# Side-chain chemistry at a nanobody–dehydrogenase interface

The starting design is a 116-residue nanobody that sits against a mostly helical surface of its target, using framework residues as well as all three CDRs. The target is 2-desacetyl-2-hydroxyethyl bacteriochlorophyllide A dehydrogenase from Desulforamulus putei, possibly just one domain of it.

Target sequence: MDVACLVEPLAVCVHAVRKSILKAGDTVAVLGGGPIGLLTAITARYAGASRVFVTEVSESRRDLARSLGFTVIDASQDPEAEILSLTRGNGADVVYEAAGVPATATLATRLVKITGQIVIVGVFKEPAKVDLQAVNFRELSLIGVRVYTPRDYEVAIDMLIKNQEIGRVISHKLPLEQAQEGIELMRGTGHSMKILLQP

Starting nanobody: QVQLQESGGGLVQAGGSLRLSCVASGRSISNWLSVWFRQAPGKERKFVAAIRGDGTLYAESVKGRFTISRDNAKNTVHLQMNSLKPEDTAVYYCHSYDTDSDEMYWGKGTQVTVSS

Structure prediction before any mutation:
Amino acid sequence: MDVACLVEPLAVCVHAVRKSILKAGDTVAVLGGGPIGLLTAITARYAGASRVFVTEVSESRRDLARSLGFTVIDASQDPEAEILSLTRGNGADVVYEAAGVPATATLATRLVKITGQIVIVGVFKEPAKVDLQAVNFRELSLIGVRVYTPRDYEVAIDMLIKNQEIGRVISHKLPLEQAQEGIELMRGTGHSMKILLQP
Amino acid sequence: QVQLQESGGGLVQAGGSLRLSCVASGRSISNWLSVWFRQAPGKERKFVAAIRGDGTLYAESVKGRFTISRDNAKNTVHLQMNSLKPEDTAVYYCHSYDTDSDEMYWGKGTQVTVSS
Repeated sequence: MDVACLVEPLAVCVHAVRKSILKAGDTVAVLGGGPIGLLTAITARYAGASRVFVTEVSESRRDLARSLGFTVIDASQDPEAEILSLTRGNGADVVYEAAGVPATATLATRLVKITGQIVIVGVFKEPAKVDLQAVNFRELSLIGVRVYTPRDYEVAIDMLIKNQEIGRVISHKLPLEQAQEGIELMRGTGHSMKILLQP
Repeated sequence: QVQLQESGGGLVQAGGSLRLSCVASGRSISNWLSVWFRQAPGKERKFVAAIRGDGTLYAESVKGRFTISRDNAKNTVHLQMNSLKPEDTAVYYCHSYDTDSDEMYWGKGTQVTVSS
């Protein structure tokens, strides 16, 4: 499997970061250490995040995230307490939800700073519960992102040209089938996105 | 401002070779991201190869058979296509992108047909 198969998944993550409020120097938490999570973390770092936390339940996925230079948090061991300790009680400026499961949907509002943003990158198969009281009382922004634009695809190609070794590690260590299935599902729900790579 | 024109397509037997060229006019594209895409009948446009500076990226289906290159003196991007297969049959599009100005350009495409 080569690095070029990452172009489309990375373009999704580029789109997510470009739609977010992320600014240089910000603290980021990425929920999920699968392909979308790690590519989102890489993109946030590329965009200037000063600290990137990755939460993940799988030890092998945590090991991979750590090898890529991220601060890794065992999602089975009170990740809220650990991230709050590492951020002096404040949480992350931006949280990227990249696992698409109920547990991370619940966790996201507990990890983000007051007035911060949660970006839903993961593809949920069913509705998930979100603490709307937290969204209201802490003035949180909660946004969805979908697929990508032609610009995001070009940025992804450029990133992979410049960072081929990182891409090789990800493509060899993580199966991409679920990321590709998620992209296809997003395309199936919106016909306007099917022409992203046309003139 | 920039215009891209592909050439070098045609009909070739399986196992043969073709060299596609994409000539840019208007401005130099020497420091731009240049990409070849292809589109088979009834299918979506797909990534084939990209070049920027000395860096290249290839789709798995063409790696080892196709080579993207750039001739800055002629403001041209090439795609050398060897060991062609019927599944390589498509319209090939040249695409160039300037990251500094956020400008994107497409050529009109050149047909490649590989007969078995």

All structures and effects described here come from computational prediction, and none is measured. Numbering runs sequentially along each chain and follows no antibody scheme.

The binder's Leu33, Val35 and Phe47 gather around target Ile157, and its Phe37 lies against target Tyr153. CDR3 covers the target's Pro150, Arg151 and Glu154. In CDR2, Arg52 pairs with target Asp158, while Leu57 rests on target Val3 and Ala4. Each trial makes one or more substitutions in the parent, meaning the best design up to that point.

## CDR3 and the face around target Ile157

Applied to the starting design, M104N is predicted to favor binding. In CDR3, Met104 lies against target Pro150 and Arg151, whereas the shorter, polar Asn104 only grazes target Glu154. Losing those contacts does not explain a gain, although this charged patch may suit an amide better than a hydrophobic side chain. The variant becomes the parent.

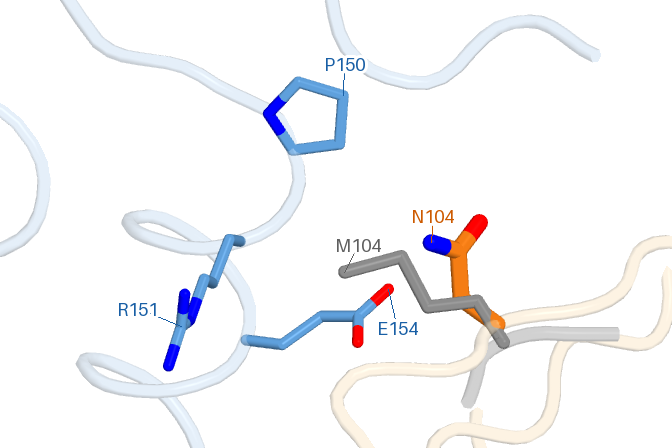
M104N beside target Pro150, Arg151 and Glu154, with the old side chain in gray, the new one in orange and target residues in blue. The close-ups each come from a single predicted structure, whose polar contacts are dashed; only those that persist from model to model count as bonds in the text.

The L33I/A59K variant's affinity is estimated to be close to the parent's. In CDR1, Ile33 keeps leucine's contact with target Glu154 but loses Ile157, and the binder's Val35 and His95 also lose packing. In CDR2, Lys59 stays as marginal to target Asp2 and Ala4 as alanine is, so its charge finds no salt bridge. Neither substitution is kept.

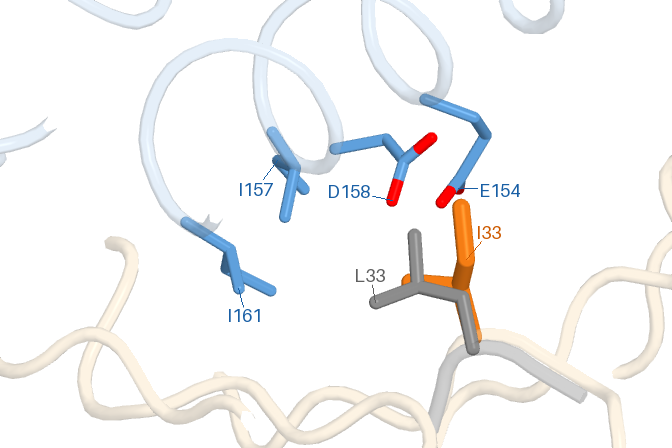
L33I with target Glu154, Ile157, Asp158 and Ile161.

As far as predicted binding goes, H95K is neutral. His95 in CDR3 hydrogen-bonds to target Glu154, and lysine replaces that bond with a salt bridge while staying packed against it. Elsewhere, the bridge between binder Glu44 and target Arg187 disappears, which may offset any benefit. His95 stays.

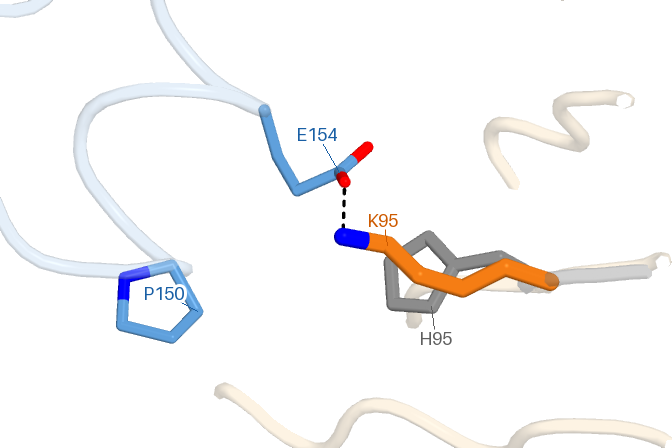
H95K next to target Pro150 and Glu154.

Applied to the parent, A50E is computed to disfavor binding strongly. Ala50 in CDR2 sits just within reach of target Ile157 and Ile161, and with glutamate there the nanobody cannot be placed reliably. A larger, charged group probably fits poorly beside these hydrophobic residues. The substitution is dropped.

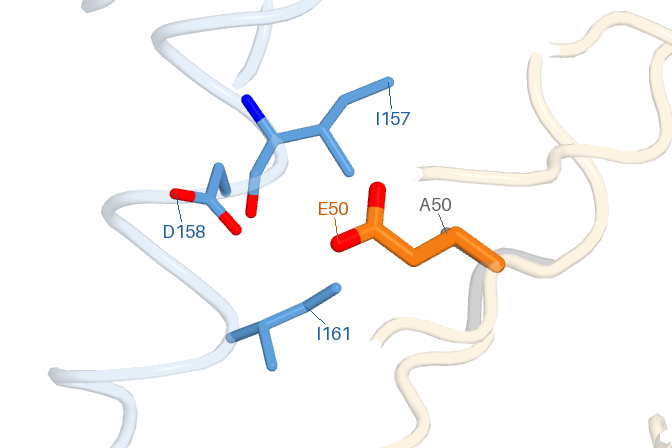
A50E overlaid on the parent's pose, near target Ile157, Asp158 and Ile161.

## Position 104 and the CDR2 contacts

The N104R variant's affinity is estimated to be much higher than the parent's. Where Asn104 only brushes target Glu154, arginine forms a salt bridge with it and also lies against target Pro150. Its long chain and positive tip seem to supply packing and charge pairing together, even though binder Tyr97 stops packing against target Arg151. This is the new parent.

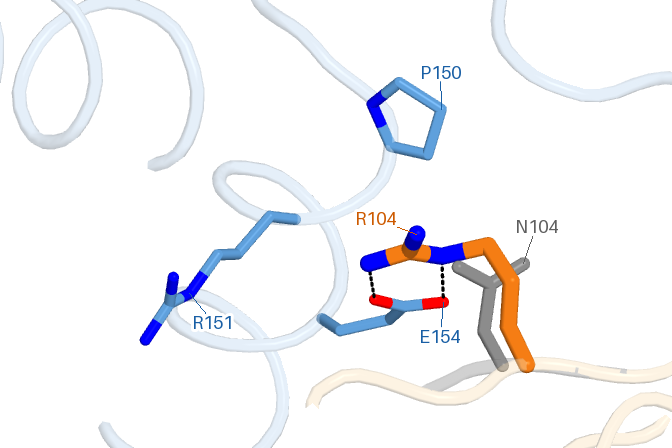
N104R with target Pro150, Arg151 and Glu154.

For modelled binding, L57V is highly detrimental. In this parent, Leu57 reaches target Val3 and Gln164, while valine contacts Ile161 instead. Both side chains are hydrophobic, so the likely issue is shape: valine is shorter and branches closer to the backbone. Leu57 is retained.

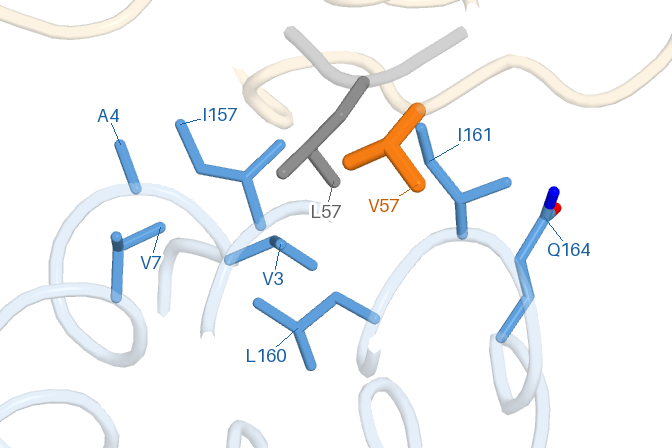
L57V among target Val3, Ala4, Leu160, Ile161 and Gln164.

Introducing A50V is predicted to weaken binding greatly. Alanine's light contact with target Ile157 and Ile161 might suggest room for a bigger hydrophobic group, yet the valine variant has no dependable binding mode. Since both glutamate and valine fare badly, limited space is a better inference than charge alone. Ala50 stays.

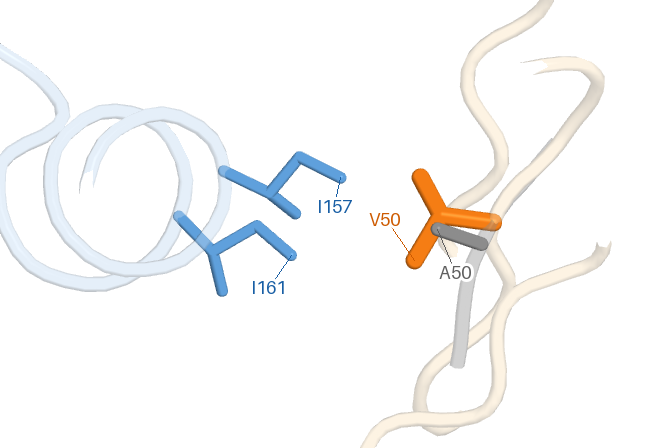
A50V beside target Ile157 and Ile161.

The R104D variant's estimated affinity is far below the parent's. Aspartate gives up both the packing against target Pro150 and the salt bridge to Glu154, and it places a negative charge near that glutamate. Attraction presumably turns into repulsion, and the parent keeps Arg104.

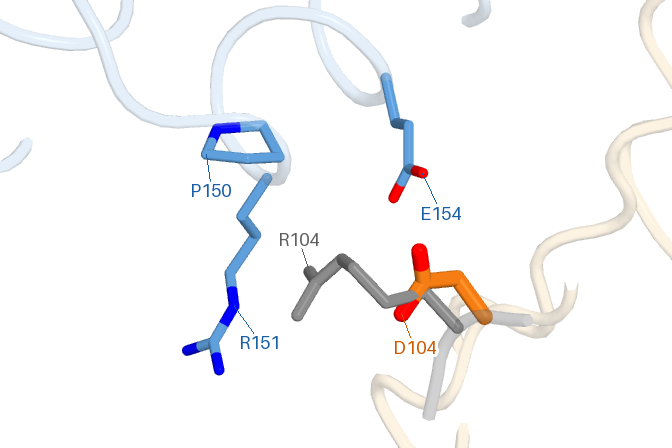
R104D with target Pro150, Arg151 and Glu154.

## The CDR loops along the target's helices

As far as computed binding goes, Y97A/D100R is beneficial. In CDR3, Ala97 still contacts target Glu154 without the aromatic ring. Asp100 has no consistent target partner, whereas Arg100 makes a backbone hydrogen bond with target Arg151. Binder Thr99 gains a similar bond, and both it and Arg104 now pack against Glu154, although binder Asp102 loses its salt bridge to Arg151.

The loop seems to settle more closely against the helix, but neither substitution is tested alone, so the credit belongs to the pair. Both are carried forward.

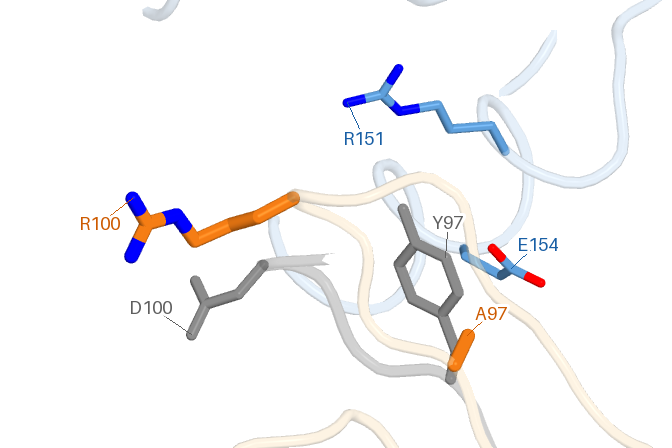
Y97A/D100R near target Arg151 and Glu154.

Applied to this new parent, L33M/L57W is expected to disfavor binding sharply. The parent's Leu33 contacts target Glu154 and Ile157, and its Leu57 nestles among target Val3, Ala4 and Leu160. The variant's placement is too uncertain to assign contacts. Tryptophan may be too bulky for that niche, but its effect cannot be separated from methionine's. Both leucines stay.

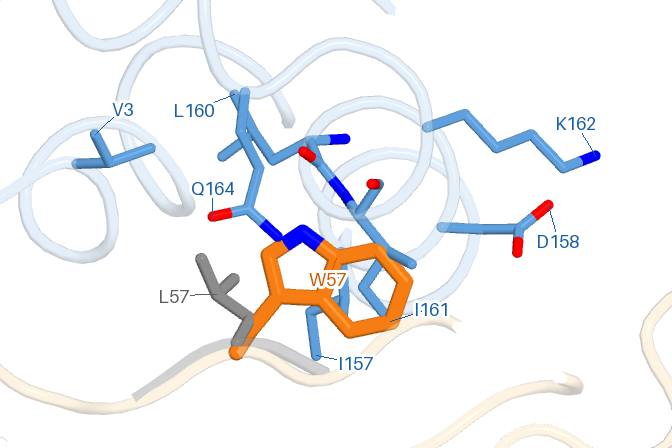
L57W superimposed on the parent's pose, with target Val3, Ile157, Leu160 and Ile161.

The A59M variant's affinity is estimated to be about the same as the parent's. Methionine, like alanine, only skims target Asp2 and Ala4. Together with the earlier lysine, this suggests that extra length at binder position 59 finds little to engage. The parent is unchanged.

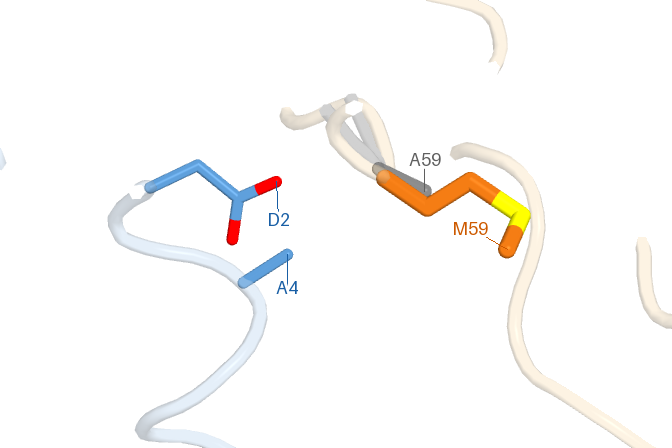
A59M near target Asp2 and Ala4.

In terms of predicted binding, L57Q is severely detrimental. Leucine's fit against target Val3, Ala4 and Leu160 gives way to a complex with no reliable arrangement. Glutamine is roughly leucine's size, but its amide is probably a poor match for these nonpolar neighbors. Read alongside valine, it suggests that both shape and hydrophobicity matter here. Leu57 remains.

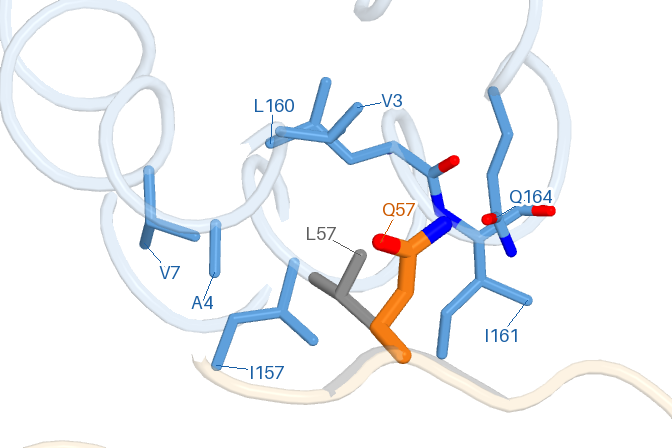
L57Q overlaid on the parent's pose, among target Val3, Ala4, Val7 and Leu160.

Applied to the parent, I51L/T99N is modelled as binding-neutral. In CDR2, Leu51 is as peripheral to target Ile161 as isoleucine is. Asn99 keeps threonine's backbone hydrogen bond with target Arg151 but loses its packing against Glu154. Arg151 also trades its bond to binder Arg100 for a salt bridge with binder Asp102, so gains and losses may balance. The pair is not adopted.

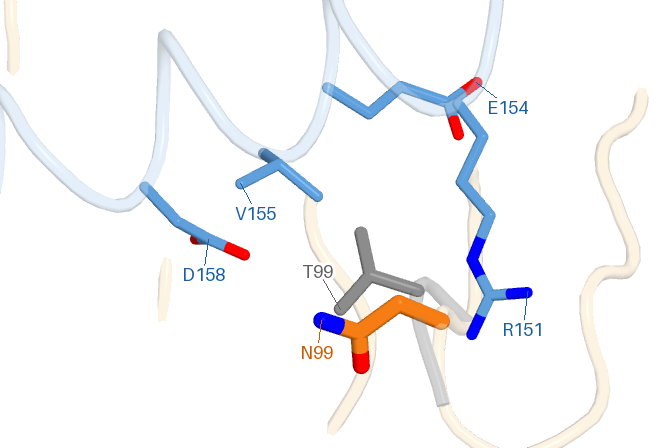
T99N with target Arg151, Glu154, Val155 and Asp158.

The R52P variant's affinity is estimated to be far lower than the parent's. Arg52 forms a salt bridge with target Asp158, and the proline variant yields no trustworthy pose. Proline removes the positive charge and also restricts the CDR2 backbone, and either could be responsible. Arg52 is kept.

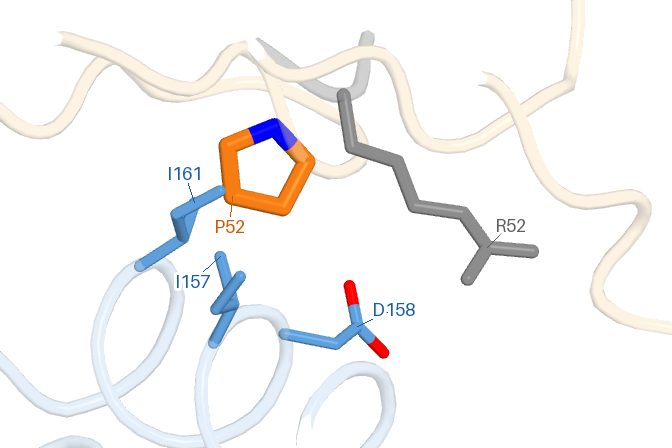
R52P placed on the parent's pose, beside target Ile157, Asp158 and Ile161.

As for expected binding, T99Y is neutral. Tyrosine preserves threonine's contacts with target Arg151 and Glu154, extends across Val155 and Asp158, and hydrogen-bonds to Asp158. Meanwhile, binder Arg52 comes near the like-charged target Lys162, and binder Arg45 loses its packing with target Gln198. The richer local contacts bring no clear net gain, so Thr99 stays.

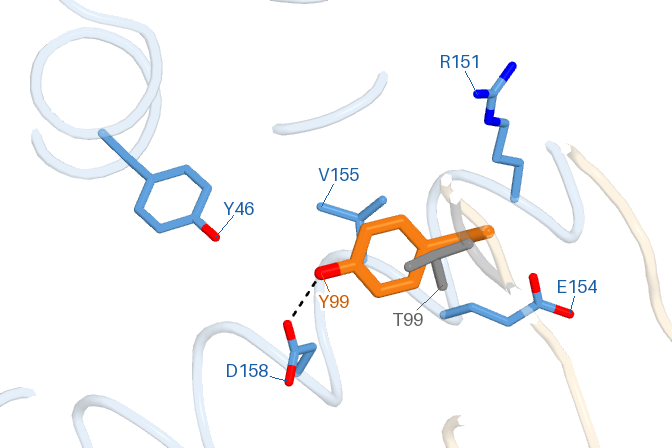
T99Y alongside target Arg151, Glu154, Val155 and Asp158.

Introducing L33V/Y58I is predicted to leave binding about where it is. Val33 holds on to target Ile157 and exchanges leucine's Glu154 contact for Asp158. In CDR2, Ile58 has only the faint contact with target Asp2 and Ala4 that tyrosine has. Both positions appear to allow some variation, but neither substitution is carried forward.

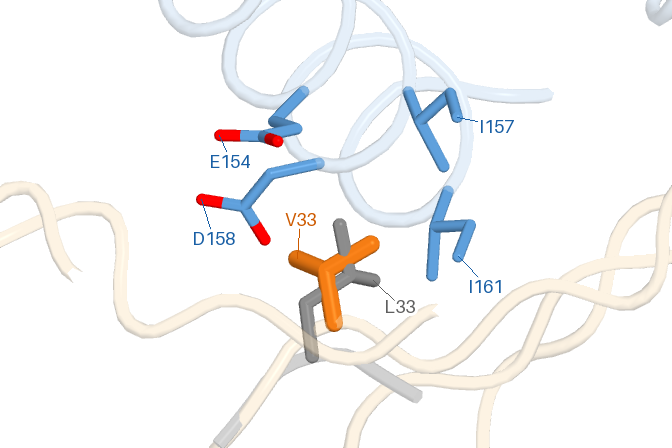
L33V with target Glu154, Ile157, Asp158 and Ile161.

The Y58R/R104F variant's estimated affinity is much lower than the parent's. Arg58 remains peripheral, just brushing target Ala4. Phe104 loses arginine's packing with target Pro150 and its salt bridge to Glu154, and binder Thr99 and Arg100 lose contacts too. The missing bridge is a plausible cause, consistent with the other residues tried at 104, though Arg58 may contribute. The parent stands.

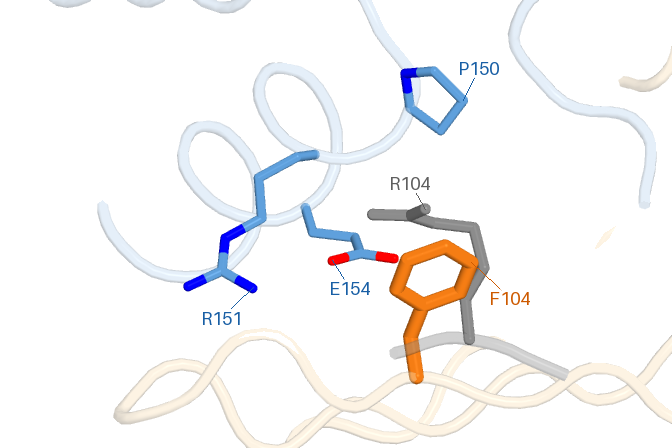
R104F beside target Pro150, Arg151 and Glu154.

## The interface as a whole

The best design carries Y97A/D100R/M104R relative to the start, all in CDR3. It is predicted to bind far better than the starting nanobody, and its interface is modelled with confidence.

Final nanobody: QVQLQESGGGLVQAGGSLRLSCVASGRSISNWLSVWFRQAPGKERKFVAAIRGDGTLYAESVKGRFTISRDNAKNTVHLQMNSLKPEDTAVYYCHSADTRSDERYWGKGTQVTVSS

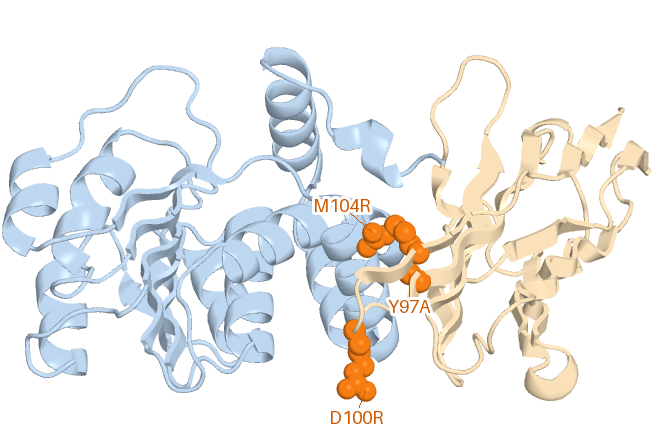
The whole final complex, with the target in pale blue, the binder in pale orange and the Y97A/D100R/M104R side chains as orange spheres.

The predictions favor a binder that meets the target's acidic helix residues with long, positive side chains: Arg104 for Glu154 and, on less direct evidence, Arg52 for Asp158. They also favor Ala97 and Arg100 together, in a CDR3 that makes backbone hydrogen bonds with target Arg151. On the hydrophobic side, they prefer leucine at binder position 57, against target Val3, Ala4 and Leu160, and a small alanine at 50. Binder position 33 accepts isoleucine or valine in the pairs tried. The framework's Phe37, Phe47 and Trp106 supply further packing, though no trial tests them.

The changes to avoid in the binder, by the same predictions, are added bulk at 50, proline at 52, a shorter or polar residue at 57 (and possibly a much larger one), and loss of the positive charge at 104. Longer side chains at 59 and extra contacts from 99 appear tolerated, but bring no expected advantage.